# Reshaping a nanobody against an ANAPC4_WD40 domain protein

The starting design is a 114-residue nanobody that meets its target, an ANAPC4_WD40 domain-containing protein from Strongyloidea, mainly through CDR2.

Target sequence: MEKIFAWSPCSGWLCLASQVQAAVQINFFTHKGARLESVVVQRKGTVSTLAWHPSSVIVIVGWSEGLLTAISPEKNEEITVEEELKSNVKFLLFSDDGKCLWAVLEDGNCNLYSFTTNNSMEKIGQANVGDNPTAFCKRLNL

Starting nanobody: QVQLVESGGGLVQAEGSLRLSCLVSGDISGIKWIGWYRQAPGKQREFVARISRVEIIFYADSVRGRFTISKDNSKKTLYLQMGSLQPEDTAVYYCRLEARGDYWGQGTQVTVSS

Backbone model:
Amino acid sequence: MEKIFAWSPCSGWLCLASQVQAAVQINFFTHKGARLESVVVQRKGTVSTLAWHPSSVIVIVGWSEGLLTAISPEKNEEITVEEELKSNVKFLLFSDDGKCLWAVLEDGNCNLYSFTTNNSMEKIGQANVGDNPTAFCKRLNL
Amino acid sequence: QVQLVESGGGLVQAEGSLRLSCLVSGDISGIKWIGWYRQAPGKQREFVARISRVEIIFYADSVRGRFTISKDNSKKTLYLQMGSLQPEDTAVYYCRLEARGDYWGQGTQVTVSS
């Protein structure tokens, strides 16, 4: 069983993704440790990465089938990026101010998304970084 | 066009259970979410539960822990399993689908007696 988790830097909420066979369960825990029961995620696939927005209670989930989902568990909102990425999402990196998100794919492509106050994700750029997307993301100092 | 047909409503005693069904037909391309709303007499229609295209489920606080939403894609049917029913759950329950358009079913009456 593989588990992926992350704490929100601004709220202390926890997002925990647990892989059981071919299904993923995602659970949210408040900063007081209470499991949030009003939000349930259980679907086929795998989660490759999680990234919390630096100043909002919003987590971005990178699914292995190339899907990005923004979840706002406090507001019961979600946004799925309309464009299906054709590769597994390896890394998600927010800019310090939370206005931009890099999605680094295993095929060497990187997508840049902007965020707005409406929890909107819009692709605003793309680059190809070859075989070492980790080094590319570190150079961007996002 | 999309059509939504609810069924399974009825009269039940407090603490009882019911399962509602919503049969979906038509072209559901571009579906964003499908869910349940309810409207008690003299009140505004309120959110109950919904499932997104990527199967993220949200519940209203008033029903969490008591109601379970689910779907069966092979039968094109959305379900709402309602447990621990109370008189304040009495309402017409509506199935709603959001895609490119916004679609509602005709509603099914649920009445919970004390």

Numbering runs sequentially along each chain, without an antibody scheme. The nanobody's Val54, Ile57 and Tyr59 form backbone hydrogen bonds with the target's Arg43, Val40 and Ser38. Its Ile56 rests against target Val41, Ile71 and Glu78, while its Phe58 and Arg50 reach the target loop around Asn76.

All structures and binding effects here are computed, not measured.

## S52R

Binding under S52R is predicted to be severely impaired. The small CDR2 serine only grazes target Glu78, and with arginine the complex cannot be modelled reliably. Opposite charges look attractive, but there may be no room for so long a side chain.

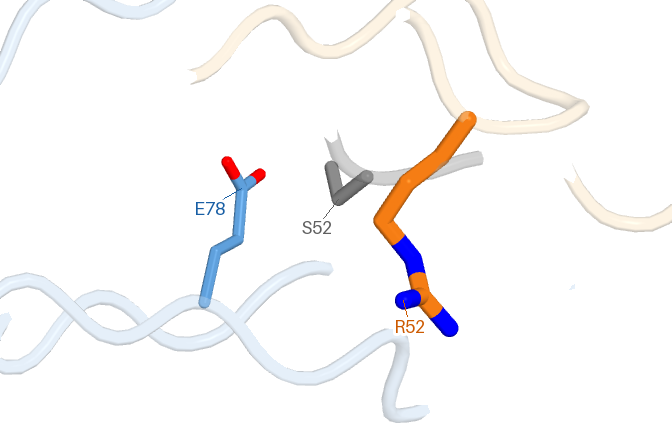
S52R beside Glu78, with the old side chain gray, the new one orange and target residues blue. These views use one predicted model apiece and draw its polar contacts as dashes; the discussion ignores those that don't recur across predictions.

## V54T, E55L and A99S

In this variant, the modelled interaction is greatly weakened. Val54 normally leans on target Leu67, Glu55 skims target Val40, Gln42 and Arg43, and Ala99 in CDR3 has no lasting contact. No dependable pose emerges, and the swaps cannot be judged separately.

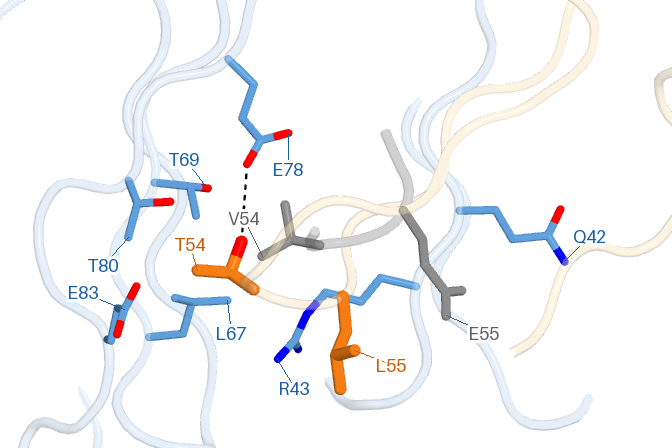
V54T and E55L near target Arg43, Leu67 and Thr69.

## Y59F

One would expect Y59F to bind about as tightly as the start. The residue's backbone partner shifts from target Ser38 to Val40, and its ring settles against Gln42. The hydroxyl seems dispensable, and the design is set aside.

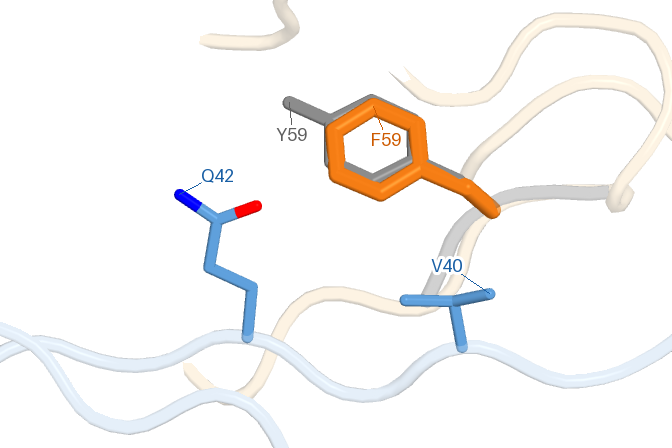
Y59F with target Val40 and Gln42, the old binder laid onto the new pose.

## I57Q, F58Y and Y59F

The predicted effect on affinity is beneficial, making this the best design so far. Position 57 moves its backbone pairing from target Val40 to Gln42, where glutamine adds a side-chain hydrogen bond, and Phe59 takes over Val40. Tyr58, unlike phenylalanine, hydrogen-bonds to target Glu78. Since Y59F alone changes little, the new polar groups plausibly help, though neither is tested alone.

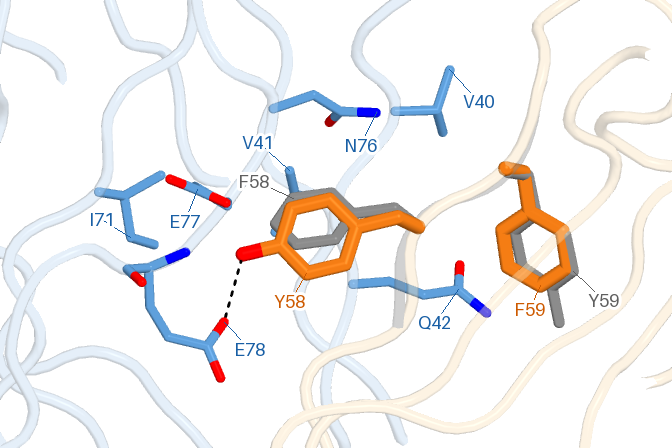
F58Y and Y59F near target Val40, Gln42 and Glu78, the old binder laid onto the new pose.

## I56Q

Predicted binding suffers badly under I56Q. In the best design so far, Ile56 nestles against target Arg43, Trp63 and Thr69, whereas glutamine leaves the pose uncertain. A polar amide probably suits this partly hydrophobic patch poorly.

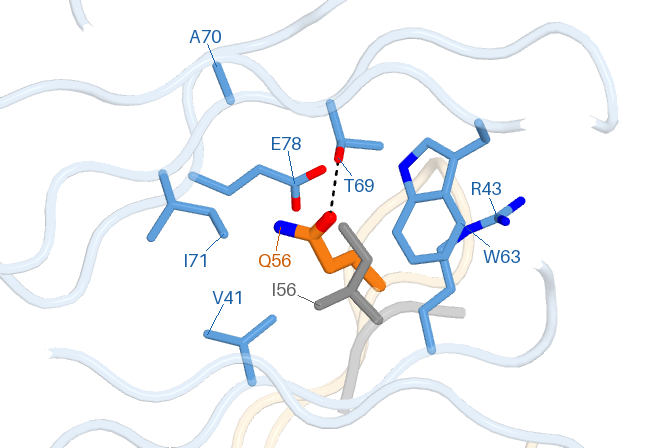
I56Q among target Arg43, Trp63 and Thr69.

## R53Q, I56Q and F59I

Here the computed interaction is much weaker, with no trustworthy pose. The swaps remove the charge Arg53 offers target Glu83 and the Phe59 ring beside target Gln42. I56Q is very damaging alone, so we learn little about the other two.

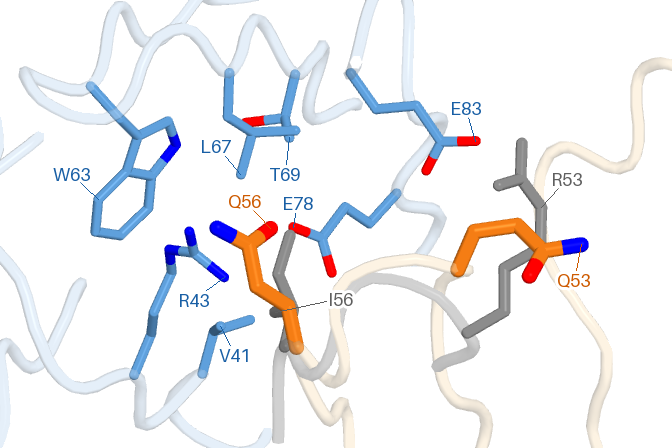
I56Q and R53Q near target Trp63 and Glu83.

## W33K

W33K should bind about as well as the best design so far. This CDR1 tryptophan has no consistent contact, while lysine forms a salt bridge with target Glu77. Competition from water may cancel the benefit, and tryptophan stays.

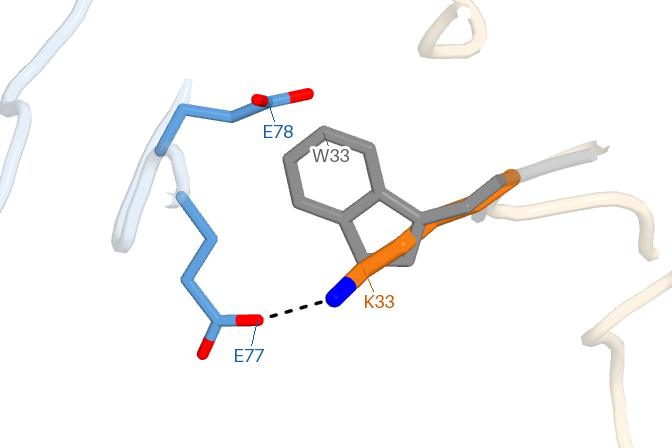
W33K beside target Glu77 and Glu78.

## R50H, E98K and A99S

The expected effect on affinity is favorable, and all three swaps carry forward. His50 keeps arginine's hydrogen bond to the backbone of target Asn76. Framework Phe47 now touches Asn76 too, while binder Ile56 reaches target Glu78 and Tyr58 bonds to the Glu77 backbone.

The compact histidine may let this target loop sit closer. Positions 98 and 99 in CDR3 make no steady contact before or after, but indirect effects remain possible.

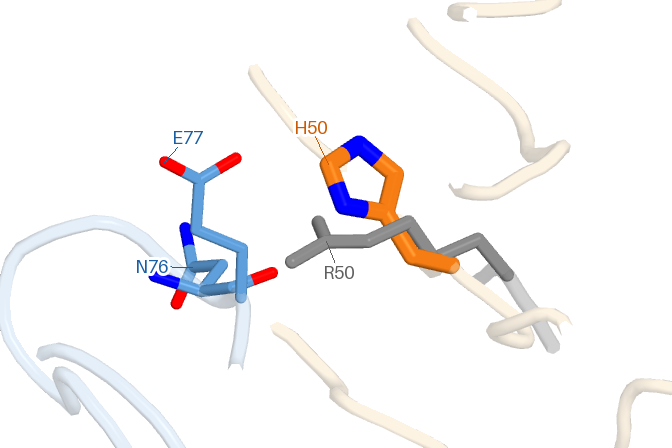
R50H beside target Asn76 and Glu77.

## R53K

Binding is predicted to be preserved under R53K. Lysine keeps the salt bridge with target Glu83, suggesting that either positive side chain serves. Neighboring contacts shift without net benefit, so arginine remains.

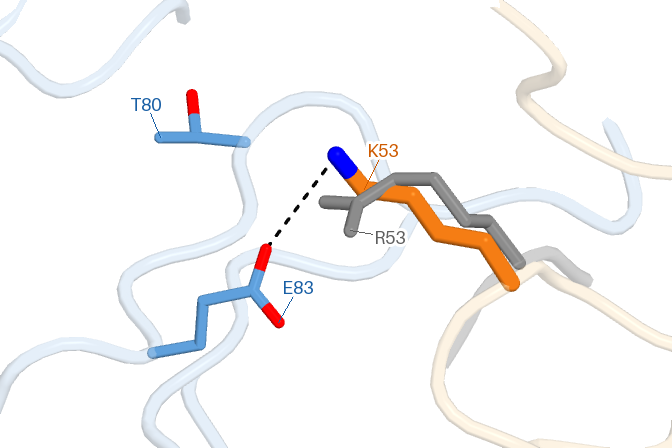
R53K near target Thr80 and Glu83.

## V54T, Q57I and F59Y

In this design, the modelled interaction weakens sharply. Thr54 trades contact with target Leu67 for Thr69 and a hydrogen bond to Glu78. Ile57 and Tyr59 keep their backbone pairing, but isoleucine cannot make the side-chain bond to target Gln42. Binder Arg53 also loses its salt bridge, and Phe47 leaves target Asn76. Several losses may add up.

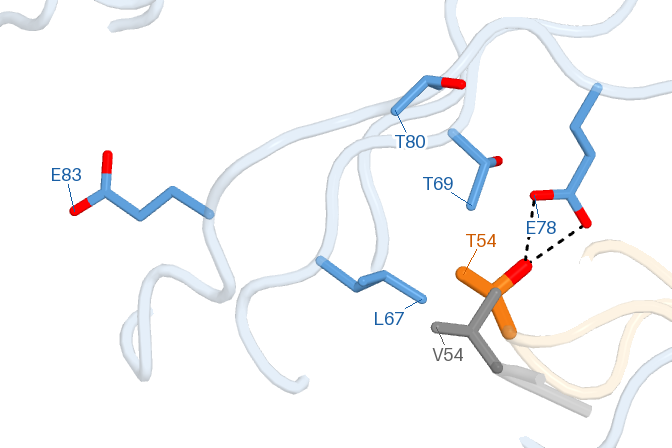
V54T near target Leu67, Thr69 and Glu78.

## I56V

One would expect I56V to bind more tightly, and it becomes the best design so far. Valine keeps contact with target Trp63 and Glu78 but gives up Arg43 and Thr69. Binder Trp33 now rests on target Glu77, and Tyr58 on Glu78, though its bond to the Glu77 backbone goes. Valine stays hydrophobic, unlike glutamine, and its smaller size may let its neighbors settle.

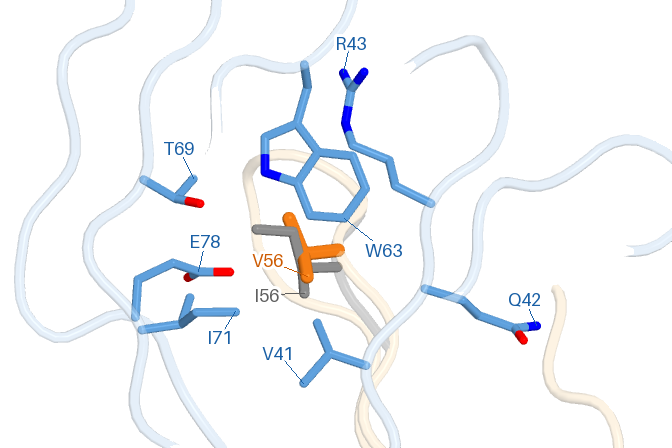
I56V among target Arg43, Trp63, Thr69 and Glu78.

## Q57I, Y58F and F59Y

The predicted effect of restoring these starting residues is strongly detrimental. Backbone pairing survives, and Phe58 covers much the same surface, but the side-chain bonds to target Gln42 and Glu78 disappear. Binder Trp33 also loses target Glu77. Shape alone seems insufficient here.

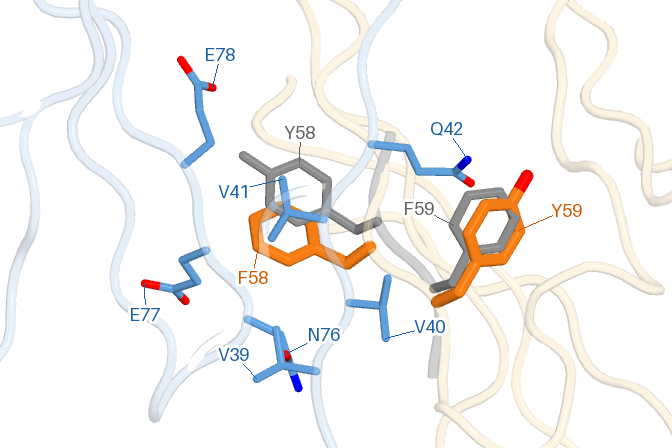
Y58F and F59Y near target Val40, Gln42 and Glu78.

## Y58P

Binding under Y58P is computed to be drastically impaired, with no credible pose. Tyr58 spans target Val39, Val41 and Asn76 through Glu78. Proline removes both ring and hydroxyl, and probably distorts the backbone between the paired positions 57 and 59.

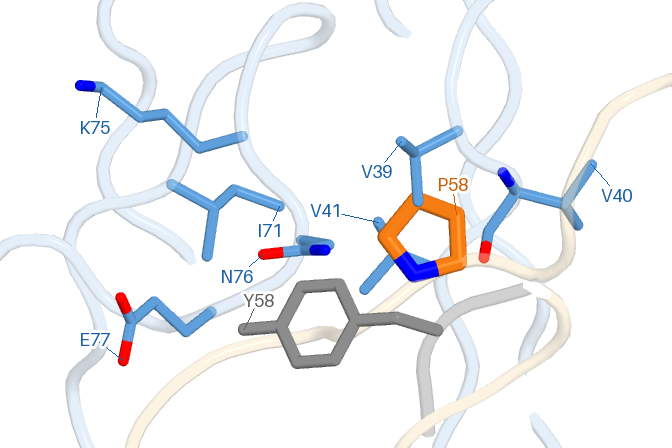
Y58P near target Val39, Val41 and Asn76, the variant laid onto the earlier design's pose.

## H50R, Q57I and Y58F

With these reversions, the predicted interaction is far weaker. Ile57 slips from target Gln42 back to Val40, and Phe58 loses Val41 and the hydrogen bonds to Glu78. Arg50 still bonds to target Asn76 but lacks histidine's snug contact, and binder Trp33 and Phe47 lose that loop. The swaps may jointly favor the starting alignment.

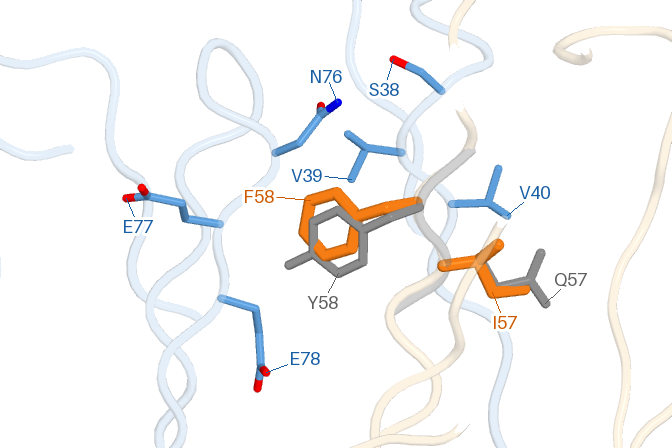
Y58F and Q57I near target Val40 and Glu78, the old binder laid onto the new pose.

## S52I, R53P and Y58R

This design is expected to bind far more weakly, and its placement is unresolved. The swaps remove the serine hydroxyl now bonded to target Glu78, the charge paired with target Glu83, and the central aromatic ring. Any of them could be responsible.

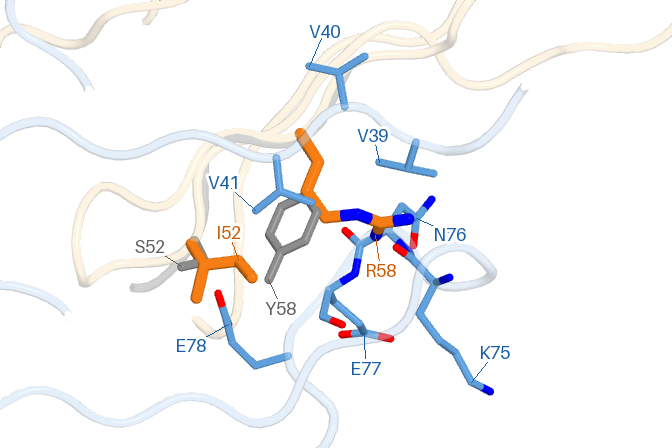
Y58R and S52I near target Val41 and Glu78, the variant laid onto the earlier design's pose.

## V54I

The modelled effect on affinity is heavily unfavorable, and no reliable pose remains. Val54 fits against target Leu67 and Val81 while its backbone bonds to Arg43. Isoleucine adds just one carbon, so the space is probably tight.

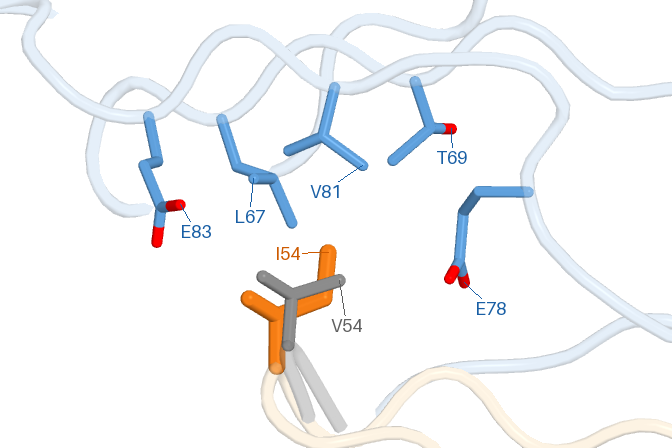
V54I near target Leu67 and Val81, the variant laid onto the earlier design's pose.

## What this target wants

The best design overall carries R50H, I56V, I57Q, F58Y, Y59F, E98K and A99S. It has a confidently modelled interface and is predicted to bind far better than the start.

Final nanobody: QVQLVESGGGLVQAEGSLRLSCLVSGDISGIKWIGWYRQAPGKQREFVAHISRVEVQYFADSVRGRFTISKDNSKKTLYLQMGSLQPEDTAVYYCRLKSRGDYWGQGTQVTVSS

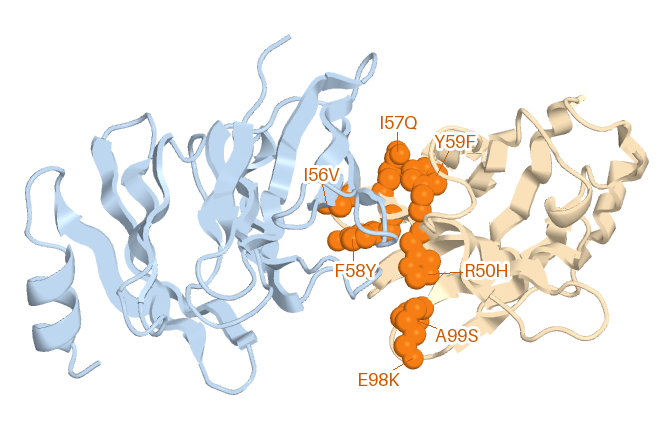
The final complex, target pale blue and binder pale orange, with side chains changed from the start as orange spheres.

The predictions favor a CDR2 whose backbone pairs with target Val40, Gln42 and Arg43. Along it, they prefer glutamine at 57 and tyrosine at 58, hydrogen-bonding to target Gln42 and Glu78, although those gains come as a package. An aromatic ring at 59 rests on target Gln42.

Small side chains suit the surrounding binder positions: valine at 54 against target Leu67 and Val81, valine at 56 against Trp63, and serine at 52 beside Glu78. Arginine or lysine at 53 can pair with target Glu83. Histidine at 50 fits against target Asn76, though its benefit is never isolated.

The predictions argue against extra bulk at 52 or 54, glutamine at 56, proline at 58, and removing the polar groups at 57 and 58 together.